Engineer: The target is a bacterial S-adenosylmethionine decarboxylase proenzyme: MGKTQKNVGRHIVADLWGCNSEYLDDVSIVQEFMNNAARAANATVLNSVFHTFLPHGVSGAVIIAESHLAIHTWSELCLASIDIYTCGDKADPWKAFNYLKDAFQSKKHTVTELKRGIFEADENFDLQKNYKEQISG

The starting design is this nanobody: QLQLVESGGGLVQAGGSMRLSCAASRNIGAMTMGWHRQAPGKQRELVAKIIASKPDYADSVKGRFTISRDNTKNTVYLQMNSLKVEDTAVYYCAARDYAYNKDYWGQGTQVTVSS

The predicted pose of the binder on its target:
Amino acid sequence: MGKTQKNVGRHIVADLWGCNSEYLDDVSIVQEFMNNAARAANATVLNSVFHTFLPHGVSGAVIIAESHLAIHTWSELCLASIDIYTCGDKADPWKAFNYLKDAFQSKKHTVTELKRGIFEADENFDLQKNYKEQISG
Amino acid sequence: QLQLVESGGGLVQAGGSMRLSCAASRNIGAMTMGWHRQAPGKQRELVAKIIASKPDYADSVKGRFTISRDNTKNTVYLQMNSLKVEDTAVYYCAARDYAYNKDYWGQGTQVTVSS
Repeated sequence: MGKTQKNVGRHIVADLWGCNSEYLDDVSIVQEFMNNAARAANATVLNSVFHTFLPHGVSGAVIIAESHLAIHTWSELCLASIDIYTCGDKADPWKAFNYLKDAFQSKKHTVTELKRGIFEADENFDLQKNYKEQISG
Repeated sequence: QLQLVESGGGLVQAGGSMRLSCAASRNIGAMTMGWHRQAPGKQRELVAKIIASKPDYADSVKGRFTISRDNTKNTVYLQMNSLKVEDTAVYYCAARDYAYNKDYWGQGTQVTVSS
């Protein structure tokens, strides 16, 4: 009978300013923080990749069962630009955001949450059930 | 729910060393762990914290105290060297659990530094 708006996932787009610049230039530290942030979000880490740029900066991504996290750092600006995209009810991208804010010692930030994959469905549609069936198949 | 149990406190002479331990009831790998202290008549203050492998210290203890963690044992340590009478306090283990957006505290352990 009724239709309601649903979304597949939640996407945080954020800039962390005033970060510890030594951390932002160290690919091992960035990787450690990003993997831990995924775990703080109650997400399941599948794989990750990170790259160091000359003269500065790290770019990387963590693939999770619930989608992904991504980062690019600008150590000369004490800036980390991050993406945290999670699907399903289990993972919460704000928990990863709060972890990274503390880990990078951010002094200020900008942050926006976007709803992703917006569609219209019947009120009884259960996206979480369909998602679990796809993962187990 | 997370339980934190401190141990290792006691009486020590100034200039001495002491190691505190904090045992957690579950995995601490994605938490910020820390030590706070409260001297009589003073507010509780941060002594040291550690997130992942990266420690951070209050200025009053830099170079003398070392925080560390062993995630395989769910345990956090505070190694205290060159102790001063001013370090006398109840020391509390603390955890920030981002998965539940909650802070947890231990019961505290007394450290007394005699001159």

How does it sit on the target?

Analyst: It lies against a mostly helical surface. The structures and binding effects here are all model predictions, so experiments might show something different.

With residues numbered sequentially along each chain, the binder's A30 in CDR1 rests on target A40. In CDR2, I51 meets target Y99, D102 and A103, A52 lies against target E32 and F33, S53 hydrogen-bonds to that E32, and K54 covers target Y23, I29 and F33. In CDR3, Y98 nestles against target N98, Y99 and D102, hydrogen-bonding to the aspartate, while A99 makes a backbone hydrogen bond with target K95.

Engineer: What does P55I in CDR2 do in the first trial?

Analyst: Predicted binding is far weaker, so the start remains the running best. The proline only grazes target Y23, and isoleucine finds no lasting contact. That hardly explains so large a loss, though proline's rigid ring may help shape the loop.

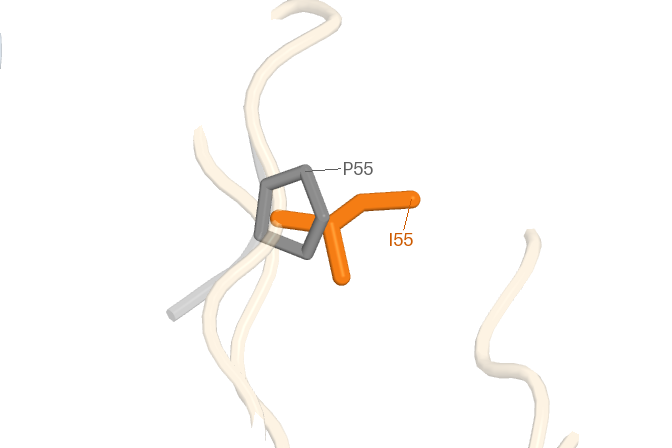
P55I, with the old side chain gray and the new one orange; target residues, blue in other close-ups, are too distant to appear. Dashes in these pictures mark polar contacts in a single prediction; some don't hold up in repeat predictions, and the text doesn't count them.

Engineer: And Y98I, in the binder's CDR3?

Analyst: It is a far poorer predicted binder. The variant cannot be placed reliably on the target, so its contacts are unknown. Isoleucine lacks both the ring that lies against target N98, Y99 and D102 and a hydroxyl for hydrogen bonding, which plausibly accounts for the loss.

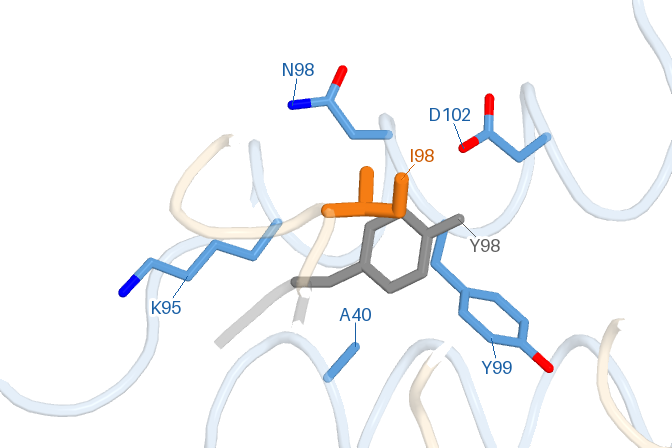
Y98I laid onto the earlier design's pose, with target K95, N98, Y99 and D102.

Engineer: What about Y98W at the same position?

Analyst: Predicted binding is again far weaker, with no dependable placement. Tryptophan is aromatic but bulkier and has no hydroxyl, suggesting that a ring alone does not satisfy this site.

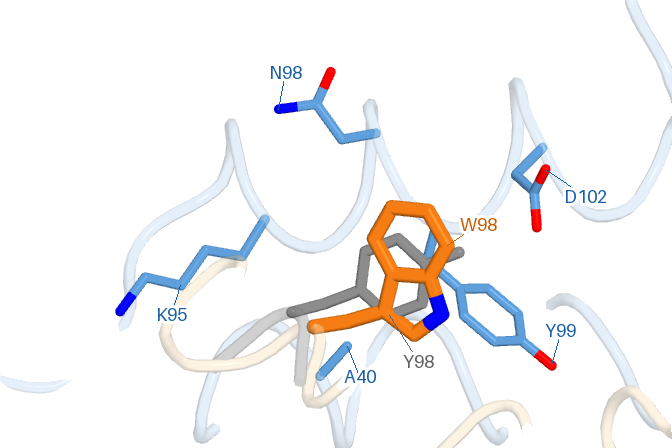
Y98W near target K95, N98, Y99 and D102.

Engineer: The next trial pairs K54Q in CDR2 with Y100D in CDR3. How does it fare?

Analyst: The pair gives a better predicted binder and becomes the running best. Glutamine keeps lysine's contacts with target Y23, I29 and F33, and a neutral side chain may suit that largely hydrophobic patch. Binder Y100 only brushes target K95, while D100 has no steady partner. Since the changes come together, neither can take the credit alone.

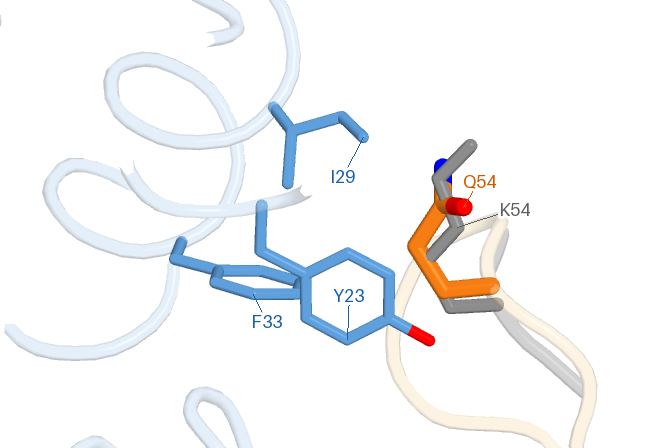
K54Q beside target Y23, I29 and F33.

Engineer: With both carried forward, what comes of D56H in CDR2?

Analyst: Predicted binding is weaker. The aspartate's faint contact with target Q105 disappears with histidine. Elsewhere, binder A30 gains contact with target R39, but a salt bridge between binder R96 and target D102 is lost. These scattered shifts leave the cause unclear.

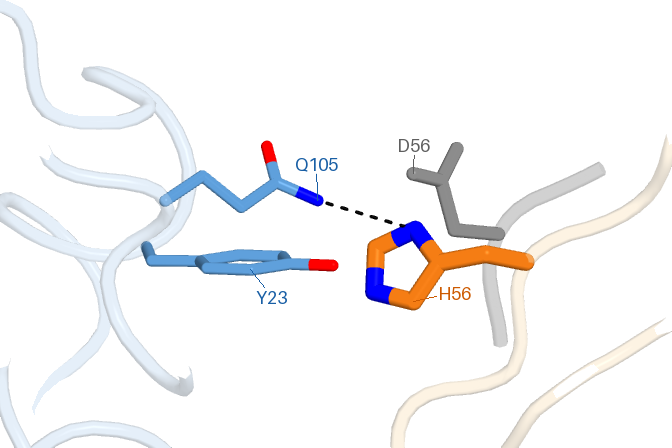
D56H with target Y23 and Q105.

Engineer: How about A30K in CDR1?

Analyst: That makes a poorer predicted binder. In the running best, alanine just skims target N36, R39, A40 and Y99. Lysine lies against R39, bringing two positive charges together, which may be unfavorable. Binder D56 also gains a hydrogen bond to target Q105, while binder I51 loses contact with target D102.

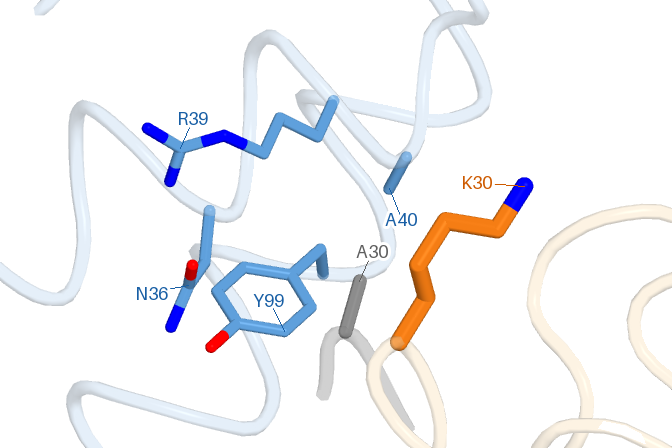
A30K among target N36, R39, A40 and Y99.

Engineer: What happens with R96H in CDR3?

Analyst: Predicted binding is stronger, and the change joins the running best. Arginine forms a salt bridge with target D102, whereas histidine makes no lasting target contact, so the contacts do not explain the gain. Perhaps the shorter side chain lets CDR3 settle more comfortably.

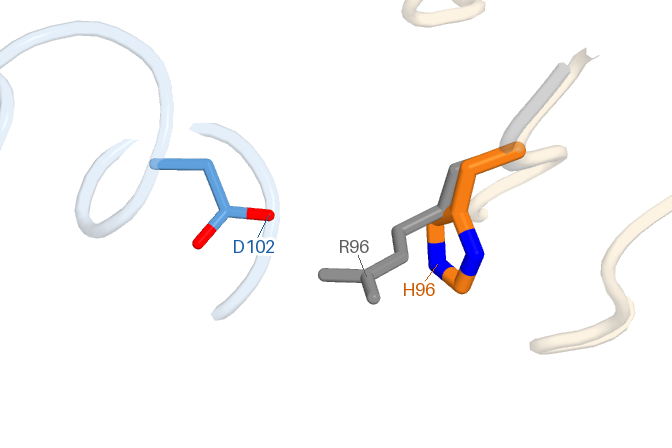
R96H and target D102.

Engineer: On that background, what does the binder change Y98D do?

Analyst: The result is a far poorer predicted binder, with no reliable bound arrangement. Aspartate removes the ring and would put a negative charge near target D102, tyrosine's hydrogen-bond partner. Repulsion could contribute, but the uncharged replacements also fare badly, so losing tyrosine's fit is the likelier common cause.

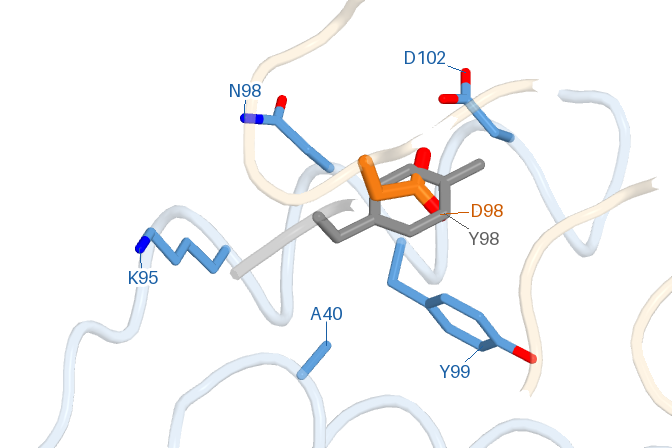
Y98D near target K95, N98, Y99 and D102.

Engineer: And I51R together with Q54Y, both in CDR2?

Analyst: Predicted binding is far weaker, and where the variant sits is uncertain. A long, charged arginine replaces the isoleucine resting on target Y99, D102 and A103, while a bulky ring replaces the glutamine on target Y23, I29 and F33. Either could crowd the interface, and this trial cannot separate them.

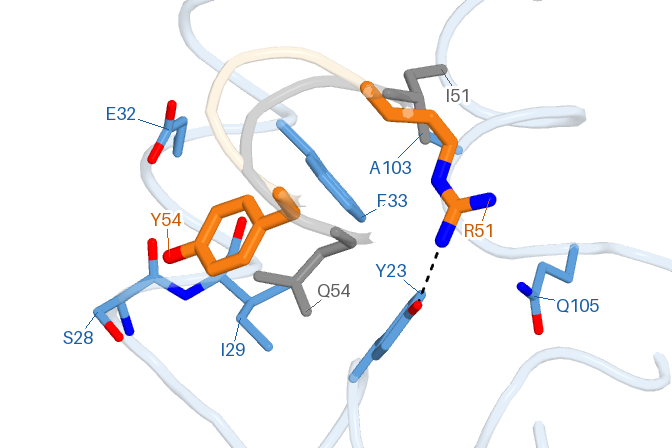
I51R and Q54Y with target residues including Y23, I29, F33 and A103.

Engineer: How does Y98I fare now that the binder carries Q54, H96 and D100?

Analyst: It is still a far poorer predicted binder and again cannot be placed with confidence. The changes carried forward apparently do not make up for tyrosine's packing and its hydrogen bond to target D102.

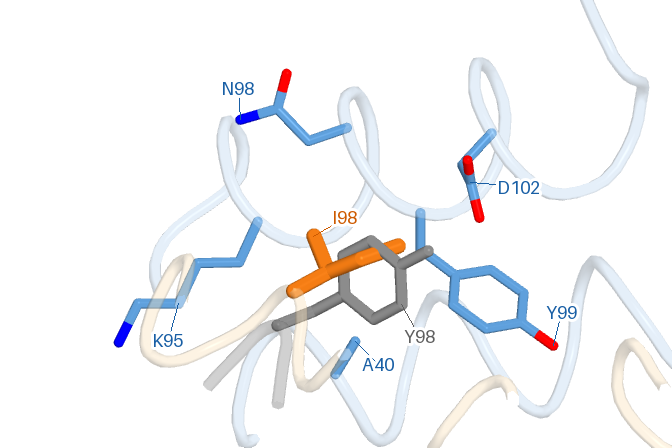
Y98I beside target K95, N98, Y99 and D102.

Engineer: What is the effect of Q54E in CDR2?

Analyst: Predicted binding is weaker. Glutamate touches the same target residues, Y23, I29 and F33, and has nearly glutamine's shape. That points to charge, which is costly to shield from water against a hydrophobic surface. Nearby target E32 might also repel it.

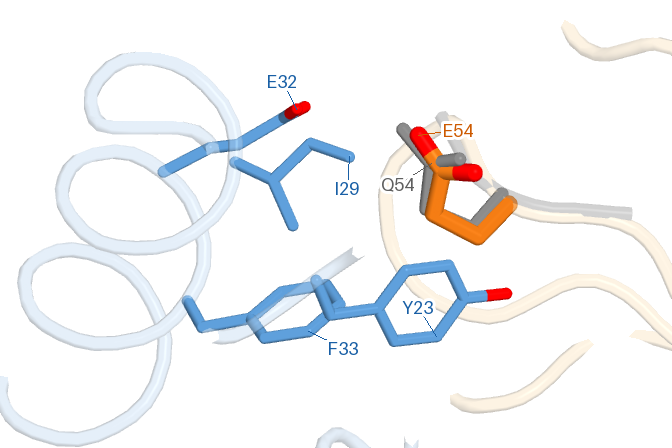
Q54E with target Y23, I29, E32 and F33.

Engineer: And the opposite charge, Q54R?

Analyst: This too is a poorer predicted binder, so glutamine stays. Arginine also keeps the contacts with target Y23, I29 and F33. With both charges losing to glutamine, a preference for a neutral residue fits better than repulsion from target E32 alone.

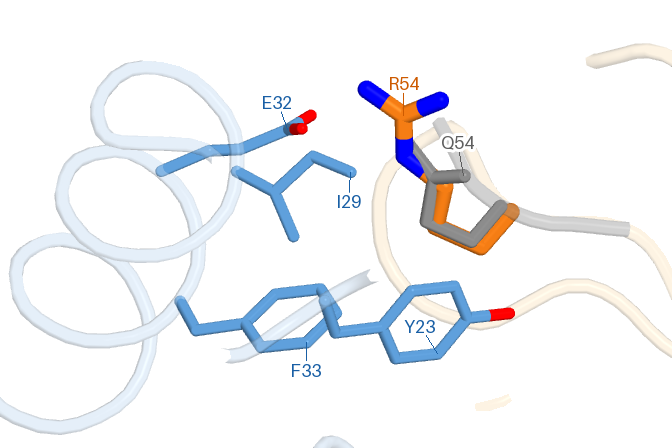
Q54R with target Y23, I29, E32 and F33.

Engineer: Back in CDR1, what does A30L do?

Analyst: It yields a better predicted binder and is carried forward. Alanine here rests on target A40, whereas leucine reaches target N36 and R39. Lysine also reaches R39 but fares badly, so leucine probably benefits from covering the arginine's hydrocarbon stem without adding a positive charge.

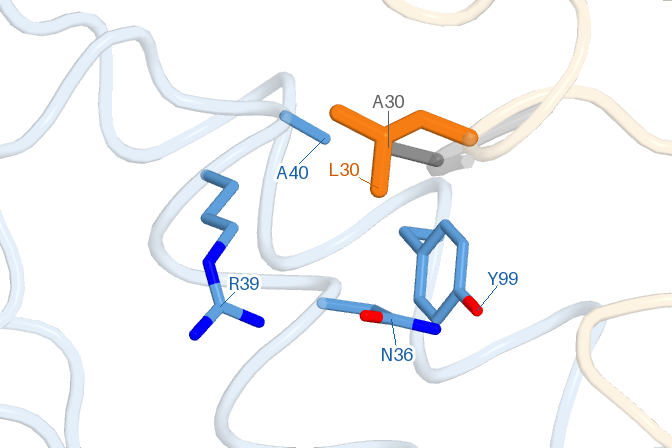
A30L among target N36, R39, A40 and Y99.

Engineer: What about A52H in CDR2?

Analyst: Predicted binding is far weaker. Histidine keeps alanine's contacts with target E32 and F33 and adds a hydrogen bond to E32, but binder S53 loses its own bond to that residue. Binder Q54 also leaves target I29 and F33, gaining a hydrogen bond to target Y23. The larger side chain seems to displace its neighbors.

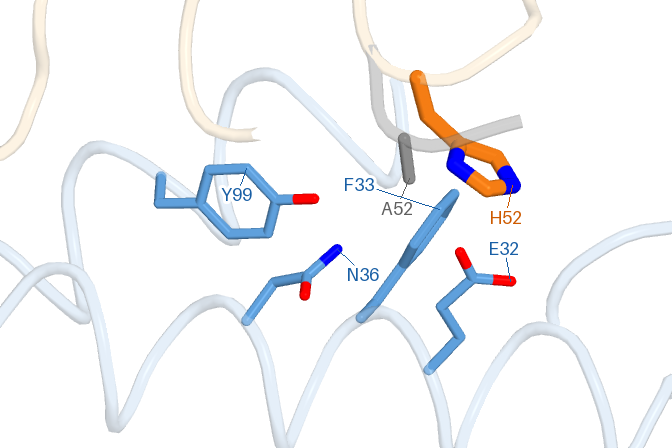
A52H beside target E32, F33, N36 and Y99.

Engineer: And N101D in CDR3?

Analyst: Predicted binding is about the same, and the running best stays as it is. Both side chains only graze target N98, so the added charge probably has little to act on.

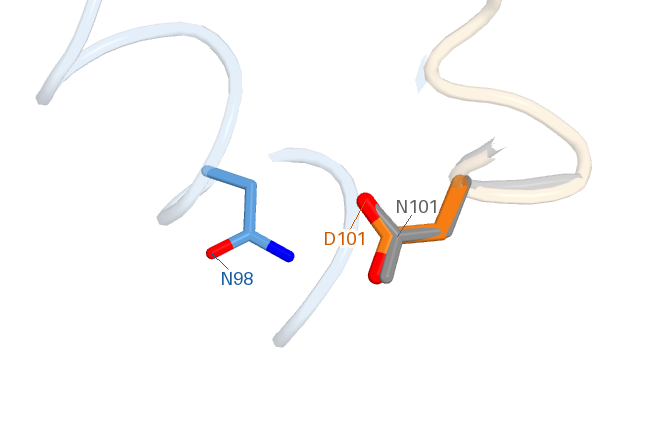
N101D and target N98.

Engineer: Which design is best overall?

Analyst: The one carrying A30L, K54Q, R96H and Y100D. It is a far better predicted binder than the start, and its interface is modelled with confidence.

Its sequence is: QLQLVESGGGLVQAGGSMRLSCAASRNIGLMTMGWHRQAPGKQRELVAKIIASQPDYADSVKGRFTISRDNTKNTVYLQMNSLKVEDTAVYYCAAHDYADNKDYWGQGTQVTVSS

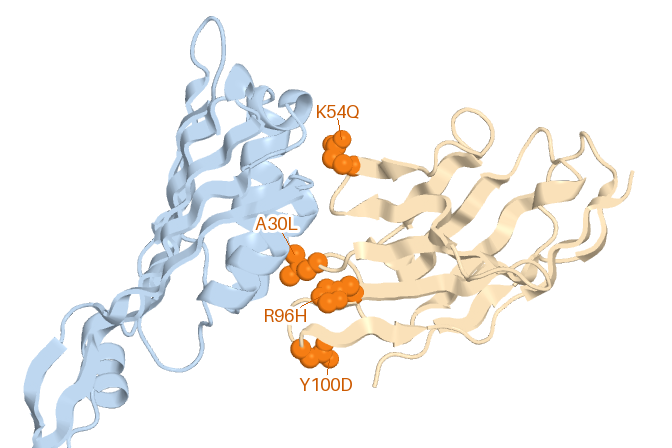
The whole final complex, with the target pale blue, the binder pale orange and side chains that differ from the start as orange spheres.

Engineer: So what does this target want from a binder?

Analyst: The predictions favor tyrosine at binder position 98, lying against target N98, Y99 and D102 and hydrogen-bonded to D102. In CDR2 they favor a small residue at 52, leaving S53 free to bond with target E32, and neutral glutamine at 54 over target Y23, I29 and F33. In CDR1 they favor leucine at 30 against target N36 and R39. Binder I51's packing and A99's backbone bond to target K95 complete the interface, though neither is tested alone.

Away from the main contacts, the binder does better in the predictions with P55 and D56 kept and with histidine rather than arginine at 96. The changes to avoid are replacing Y98, adding bulk at 52, and placing either charge at 54 or lysine at 30.